The starting design is a 63-residue minibinder against a putative acetyltransferase from Bacteroidota, possibly one domain of it. All structures and binding effects here are computed rather than measured.

Target: MKITEASIADIKEITQLFYETIQEINSKDYPKDEIDDWSSWHEDVDRWAEEIVKFYFIVAKLDAKIVGIASLATDGYLDLMFVHKDFQRQGIAKKLLDEIEKKASEQQNDLIYSDVSITAKGFFEKYGFKVEKQQLKKSKEKELINFKMTKKMTKNNAW

Starting design: MKIDFKGTEYDADLSRKDSPLYVTYKGNSYMTLEPLEGDEYELAIARKTPDGFEFIITTVKEA

Predicted structure:
Amino acid sequence: MKITEASIADIKEITQLFYETIQEINSKDYPKDEIDDWSSWHEDVDRWAEEIVKFYFIVAKLDAKIVGIASLATDGYLDLMFVHKDFQRQGIAKKLLDEIEKKASEQQNDLIYSDVSITAKGFFEKYGFKVEKQQLKKSKEKELINFKMTKKMTKNNAW
Amino acid sequence: MKIDFKGTEYDADLSRKDSPLYVTYKGNSYMTLEPLEGDEYELAIARKTPDGFEFIITTVKEA
């Protein structure tokens, strides 16, 4: 498995992964109307292209297939973490998180913070994230329950 | 790094610290460079059009 930064050429595969994973995996924790609202963001090419060029946006690949995605903003905001619906429970999310934490250390972020779905909450808790609060987060027309979670970084190269 | 694409030279930001290069065609454009084998790069552009986005993917070399 290779982890590389995303290319604009990857947008269609990335957005399909996002859509299908929300529809098939996250749907176990959210009602249909919220799932449809959330997953409809796959259509907004402008938003995806901007994130790819502005953030540390990585993809995990198996034999040229994108099987996972993650992104980290300059200030330590972990915006995306998704594993392909057919590649669940193979340690892909952990490997993506390791790269995200490495990048956060390189960027000298004191903290990684994220708005974490019900589905992903247990994963993030397992790897050292703490829940700061439960919240209602607006998507397009719907509000979804998620969790503001944080992890303090080890300061190996702190000034 | 400088890249020549269709007779125009662009400054590419391999660190991703700066805004992407814009090739304006009735709106904003986004572009990435991905290293390939040797001295080649994959140049990928998402160019905004009135009906959505046009994607251009090609191989370039450092100018």
């Amino acid at each position: 498995m290779k982890i590389t930064e995303a290319s604009i050429a990857d947008i269609k595969e990335i957005t399909q992964l996002f859509y299908e994973t929300i529809q098939e995996i996250n749907s176990k924790d959210y009602p249909k109307d919220e799932i449809d609202d959330w997953s409809s963001w796959h259509e907004d090419v402008d938003r995806w292209a901007e994130e790819i060029v502005k953030f540390y946006f990585i993809v995990a690949k198996l034999d040229a297939k994108i099987v996972g995605i993650a992104s980290l903003a300059t200030d330590g905001y972990l915006d995306l973490m998704f594993v392909h619906k057919d590649f669940q429970r193979q340690g892909i999310a952990k490997k993506l998180l390791d790269e995200i934490e490495k990048k956060a250390s390189e960027q000298q972020n004191d903290l990684i913070y994220s708005d974490v779905s019900i589905t992903a909450k247990g994963f993030f808790e397992k790897y050292g994230f703490k829940v700061e609060k439960q919240q209602l987060k607006k998507s397009k027309e719907k509000e979804l329950i998620n969790f503001k979670m944080t992890k303090k970084m080890t300061k190996n190269n702190a000034w | 790094m400088k890249i020549d694409f269709k007779g125009t030279e662009y400054d590419a930001d391999l660190s991703r610290k700066d805004s992407p290069l814009y090739v304006t065609y009735k709106g904003n454009s986004y572009m990435t460079l991905e290293p390939l084998e040797g001295d080649e790069y994959e140049l990928a552009i998402a160019r905004k059009t009135p009906d959505g986005f046009e994607f251009i993917i090609t191989t370039v070399k450092e100018a």

The binder lays three strands against two target helices. Binder T32, A44, F55 and I57 cover the patch around target I8, A9 and I11, while binder T32 and E42 hydrogen-bond to target S7. Binder Y30 and F53 meet the helix running through target V45 to V53, and binder R16 reaches from a loop to form a salt bridge with target E5. Each mutant is compared with the parent sequence, meaning the best design so far.

## T32I

When T32I is applied, predicted binding weakens sharply. On strand 4, the threonine hydrogen-bonds to target S7 and the backbone of target I8. Isoleucine lacks the hydroxyl, which may be why the mutant cannot be placed reliably on the target.

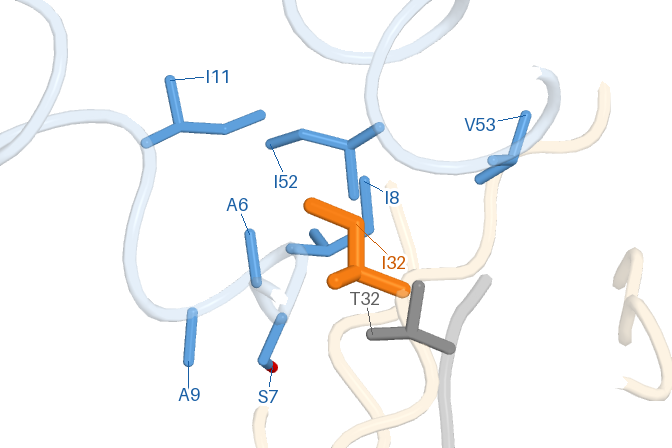
T32I overlaid on the parent pose near target S7 and I8, with the old side chain gray, the new one orange and target residues blue. Throughout, dashed lines are the polar contacts of just the one model drawn; a bond that most other predictions lack is treated as absent in the text.

## A44D

Were the binder to take on A44D, the expected result would be a large loss of binding. The alanine, on strand 5, rests against target I8 and A9. The mutant's position is uncertain, but burying a charge against these nonpolar residues is probably costly.

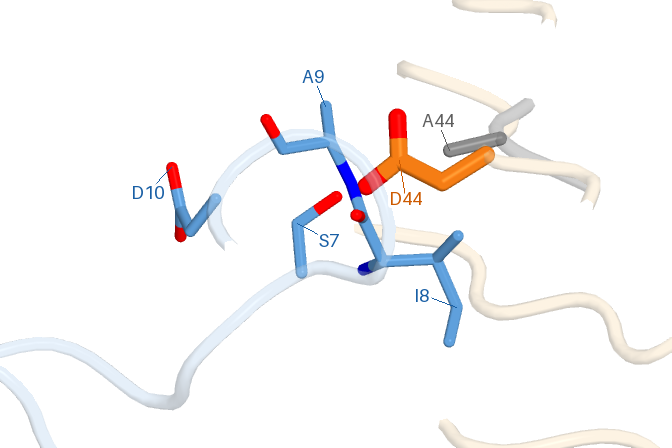
A44D overlaid on the parent pose beside target S7, I8, A9 and D10.

## T24I

The T24I mutant and the parent sequence are predicted to bind about equally. Neither side chain at this strand 3 position keeps contact with the target. Binder V23 gains a contact with target V53 without evident benefit, and the mutation is not kept.

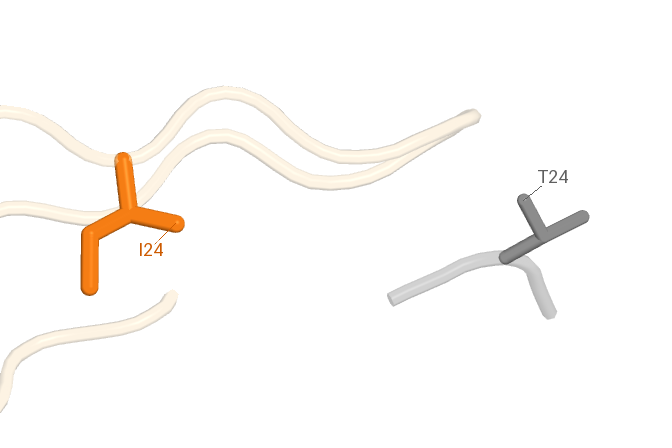
T24I with the parent overlaid on the new pose and no target residue close enough to draw.

## A44V

With A44V applied, modelled binding falls steeply, and no dependable complex emerges. Valine is nonpolar like the alanine it replaces, so the likely problem is bulk against target I8 and A9.

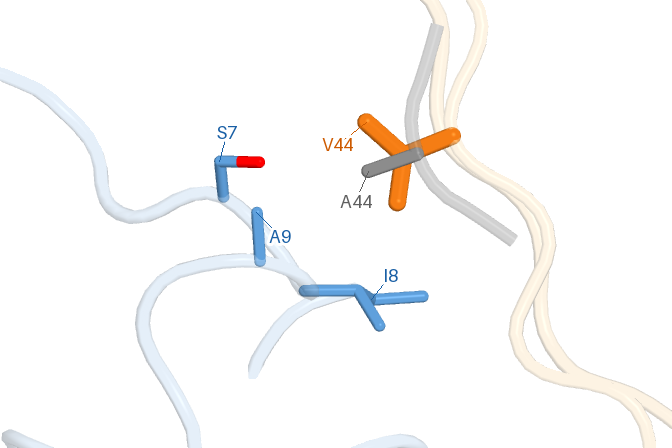
A44V beside target S7, I8 and A9.

## A44I

Were the binder to carry A44I, the predicted result would be a severe loss of binding. The fit against target I8 and A9 again gives way to an uncertain placement. Charged and nonpolar replacements both fare badly, suggesting room for little more than a methyl group.

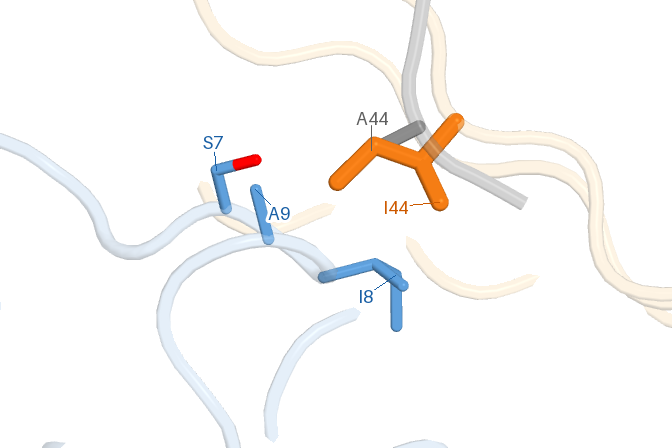
A44I overlaid on the parent pose near target S7, I8 and A9.

## Y30F

Against the parent sequence, Y30F is predicted to bind more weakly. The strand 4 tyrosine lies across target D46, A49, E50 and V53 and hydrogen-bonds to D46. Phenylalanine keeps the ring, yet the mutant has no well-defined binding mode, so the hydroxyl probably helps anchor it.

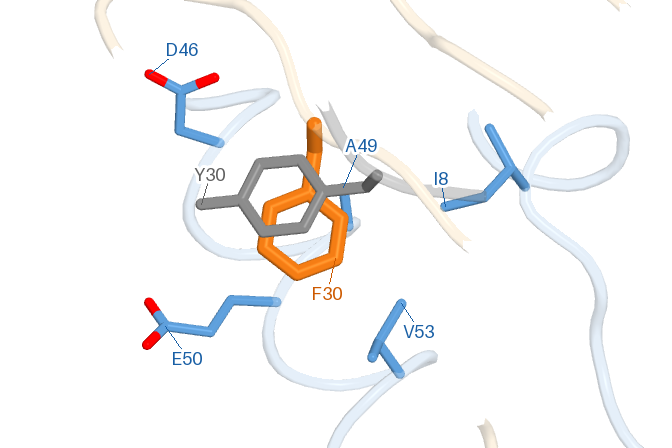
Y30F among target I8, D46, A49, E50 and V53.

## S15K+K61T

When S15K+K61T is applied, predicted binding strengthens greatly. Binder S15, in a loop, has no lasting target contact, whereas K15 forms a salt bridge with target E5 and hydrogen-bonds to the backbone of target I52 and F55. Lysine's long, positively charged side chain suits this combination of a carboxylate and backbone carbonyls. Binder position 61, on strand 6, has no stable contact before or after.

Elsewhere, binder D18 pairs with target K103 but approaches the like-charged E106, binder V23 meets target V53, and binder F55 loses target I8. K15 is a plausible source of the gain, though the mutations are not tested separately. The double mutant becomes the parent sequence.

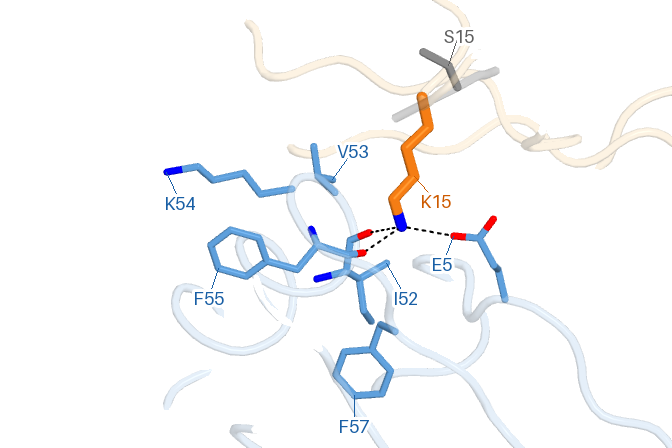
S15K with target E5, I52, V53 and F55.

## A44L+A46K

Adding A44L+A46K would bring a large predicted loss of binding. Both positions lie on strand 5, where A44 sits against target I8 and A9 and A46 just grazes I8. The mutant cannot be positioned with confidence. Crowding by leucine would fit the earlier results, but lysine near a nonpolar patch may also contribute.

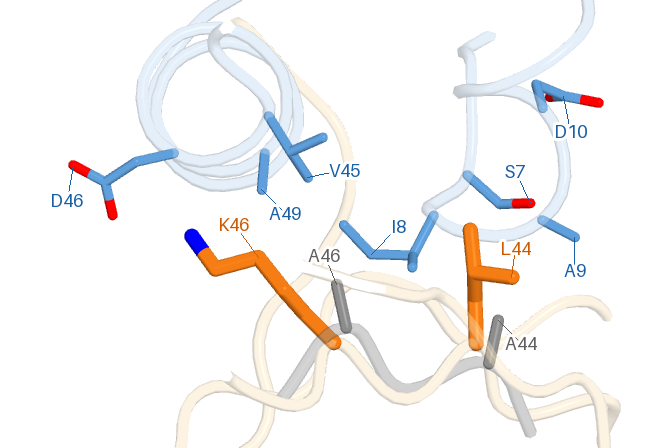
A44L+A46K overlaid on the parent pose near target I8, A9, V45 and D46.

## V23K

Compared with the parent sequence, V23K is expected to bind far more weakly. On strand 3, the lysine keeps valine's contact with target V53 and takes over the bonds to target E5 and the backbone of target I52 and F55. Binder K15 loses those same bonds. The two lysines apparently compete for a site better served from position 15.

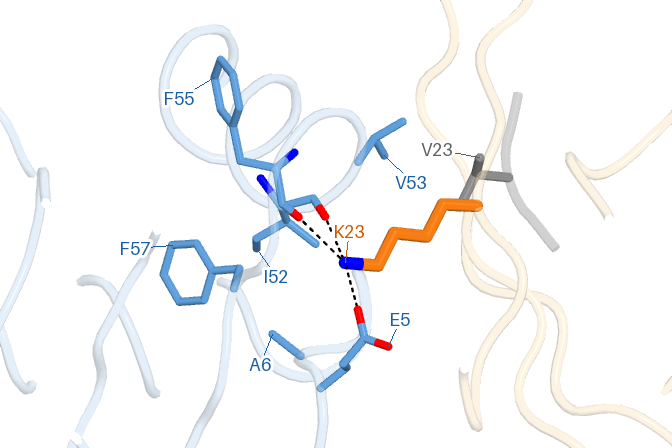
V23K with target E5, I52, V53 and F55.

## P20Y

When P20Y is introduced, computed binding drops sharply. The loop proline only brushes target E5, and the mutant has no trustworthy placement, so contacts do not explain the loss. Proline's rigidity may help shape the loop carrying binder K15.

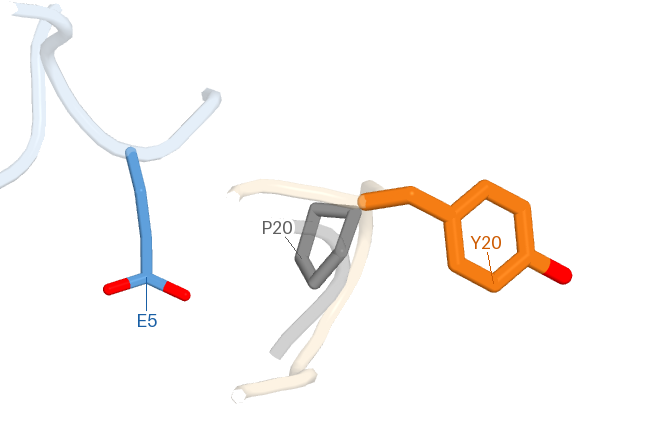
P20Y beside target E5.

## E34M

Were the binder to take on E34M, the predicted result would be an improvement in binding. The strand 4 glutamate lightly touches target S7, and methionine makes similarly slight contact with target E5 and S7. Elsewhere, binder K15 settles against target F55, binder E42 regains its hydrogen bond to target S7, and binder F55 returns to target I8. Removing a negative charge near target E5 may let the surfaces fit more closely. E34M joins the parent sequence.

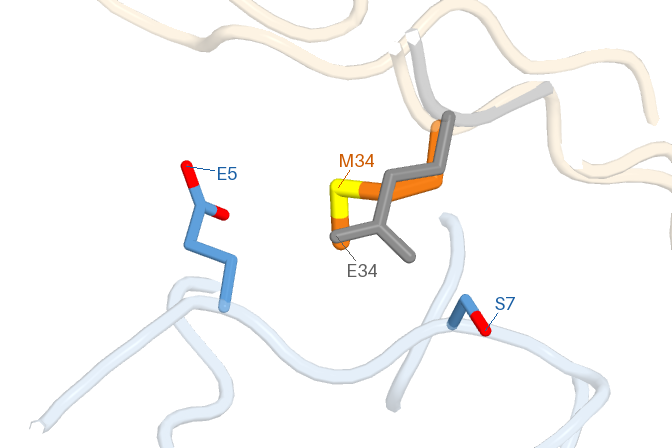
E34M near target E5 and S7.

## L21K

Relative to the parent sequence, L21K is predicted to bind much more weakly. The loop leucine leans on target E5, while lysine finds no steady partner. Binder P20 now contacts E5, but binder K15 loses its salt bridge and backbone hydrogen bonds. Leucine may support the arrangement that holds K15 in place.

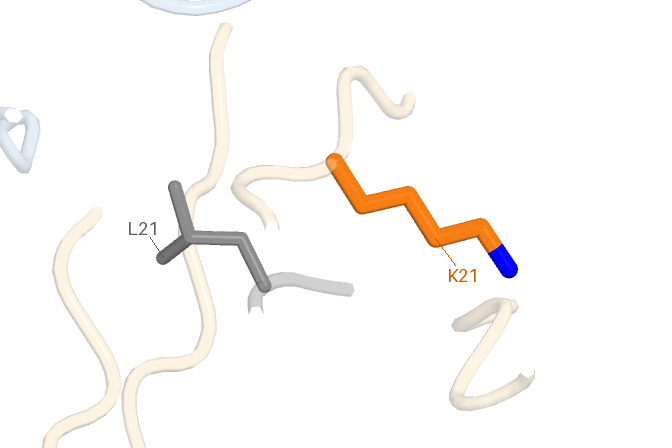
L21K with the parent overlaid on the new pose and no target residue within drawing range.

## P20F

With P20F applied, predicted binding weakens greatly. Phenylalanine lies against target T4 and E5, where proline only skims E5, yet binder K15 again loses its polar bonds. Together with P20Y, this suggests that loop shape matters more here than added aromatic surface.

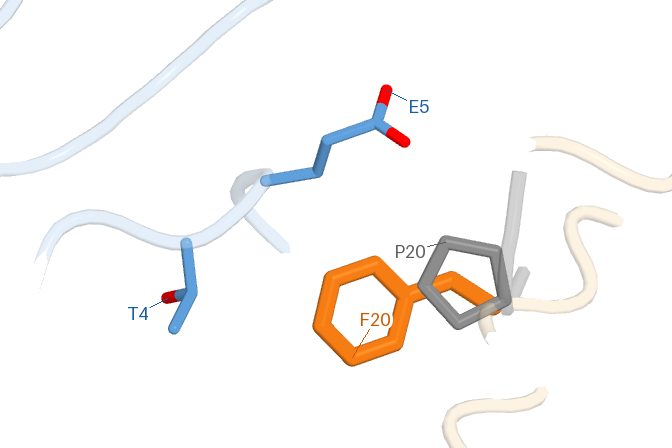
P20F beside target T4 and E5.

## Y25D+Y30T

Taking on Y25D+Y30T would cause a major loss of modelled binding. Binder position 25, on strand 3, has no persistent target contact in either form. T30 still reaches target A49 and V53 but gives up tyrosine's contacts with target I8, D46 and E50, including the hydrogen bond. Binder R16 gains contact with target Y56 and K103, while binder K15 no longer rests against target F55. Losing the Y30 side chain is a likely cause, though Y25D could also disturb the fold.

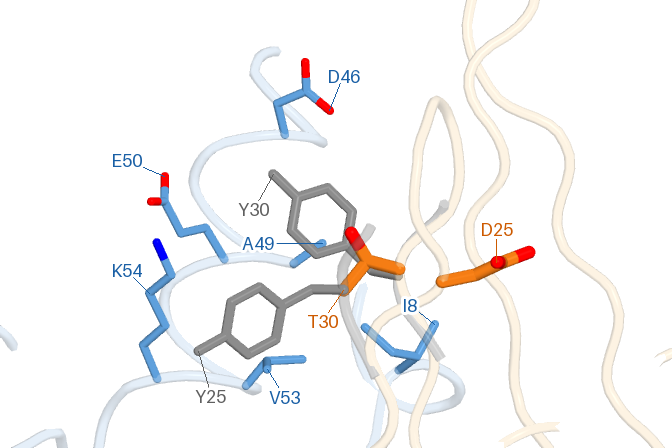
Y25D+Y30T with target I8, D46, A49, E50 and V53.

## V23F

Set against the parent sequence, V23F is expected to bind far less tightly. Valine fits against target V53, whereas the mutant's binding mode is unresolved. Since lysine also fares badly here, a compact nonpolar side chain seems preferred.

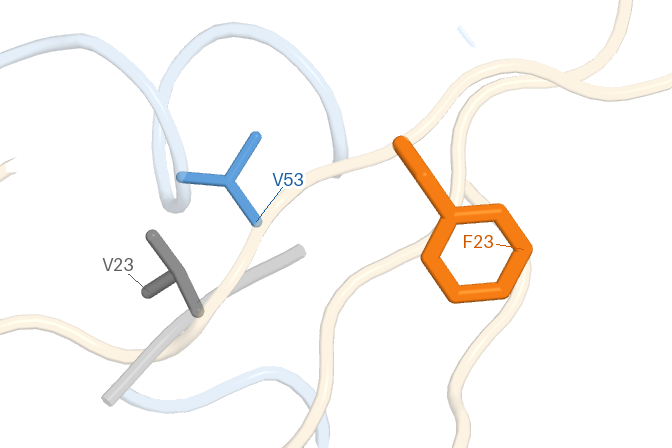
V23F overlaid on the parent pose beside target V53.

## F53N

When F53N is applied, computed binding weakens substantially. The strand 6 phenylalanine covers target V45 and D46, but asparagine reaches only V45. Binder Y30 also loses its hold on target D46, and binder K15 its packing against target F55. The ring probably steadies the interface beyond its own contacts.

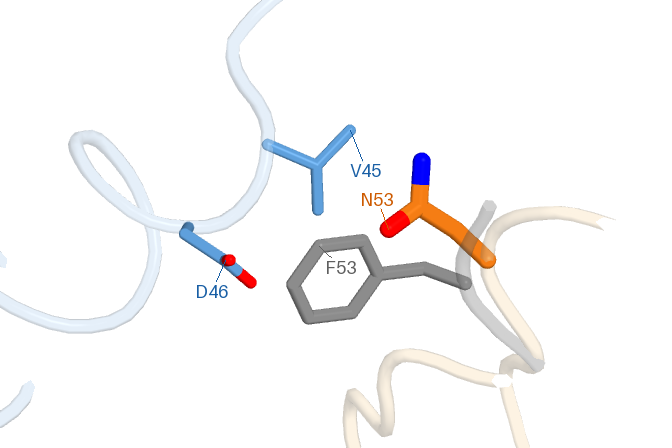
F53N beside target V45 and D46.

## K15A+F55Y

Were the binder to carry K15A+F55Y, the expected result would be a large loss of binding. Alanine keeps none of lysine's contacts with target E5, I52 and F55. On strand 6, binder position 55 trades the nonpolar target I8, I11 and V45 for target K12, perhaps because the new hydroxyl resists burial. Binder R16 picks up target Y56 and the backbone of target F55, while binder D18 parts from target K103 and E106. Either mutation, or both, could account for the loss.

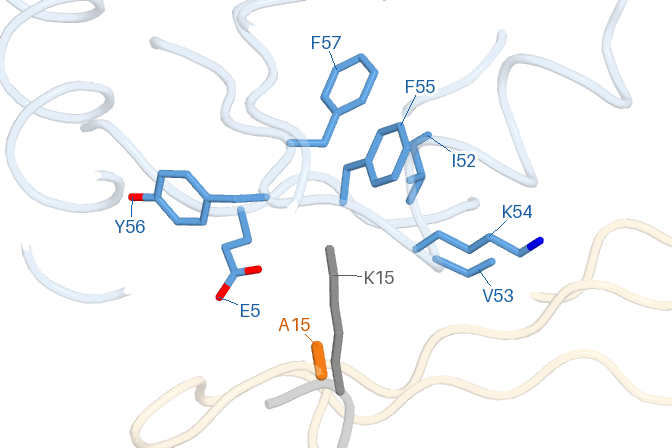
K15A with target E5, I52, F55 and Y56.

## The final design and what the target favors

The best design is S15K+E34M+K61T. It is predicted to bind far better than the starting design, with a confidently modelled interface.

Final design: MKIDFKGTEYDADLKRKDSPLYVTYKGNSYMTLMPLEGDEYELAIARKTPDGFEFIITTVTEA

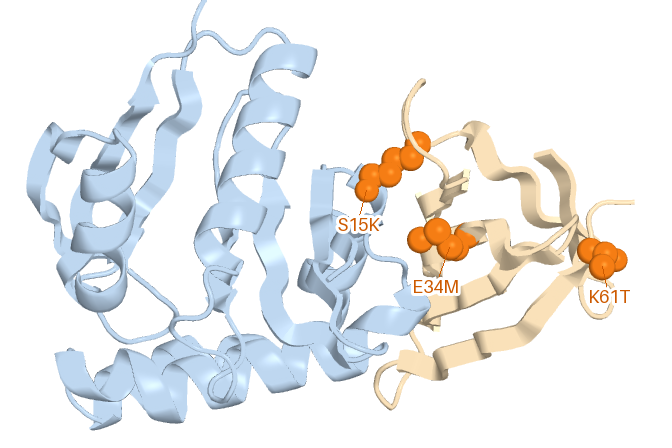
The final complex, with the target pale blue, the binder pale orange and the side chains changed by S15K+E34M+K61T as orange spheres.

The predictions favor a close nonpolar fit around target I8 and A9, with a small alanine at binder position 44 alongside the hydrophobic binder F55 and I57. Along the target helix from V45 to V53, they favor aromatic rings at binder positions 30 and 53 and a compact valine at 23. The hydroxyls of binder Y30 and T32 appear to secure this fit through target D46 and the I8 backbone, and binder E42 adds a hydrogen bond to target S7.

Around target E5, the favored arrangement has lysine at binder position 15 linking that carboxylate to the backbone of target I52 and F55. Binder R16, S19 and L21 also engage E5, with proline retained at 20 and neutral methionine preferred to glutamate at 34. Every mutant modelled as losing the K15 salt bridge and backbone bonds fares much worse.

The predictions argue against enlarging binder A44 or V23, removing the hydroxyl at 30 or 32, making 53 small and polar, putting an aromatic ring at 20, or adding another lysine at 21 or 23.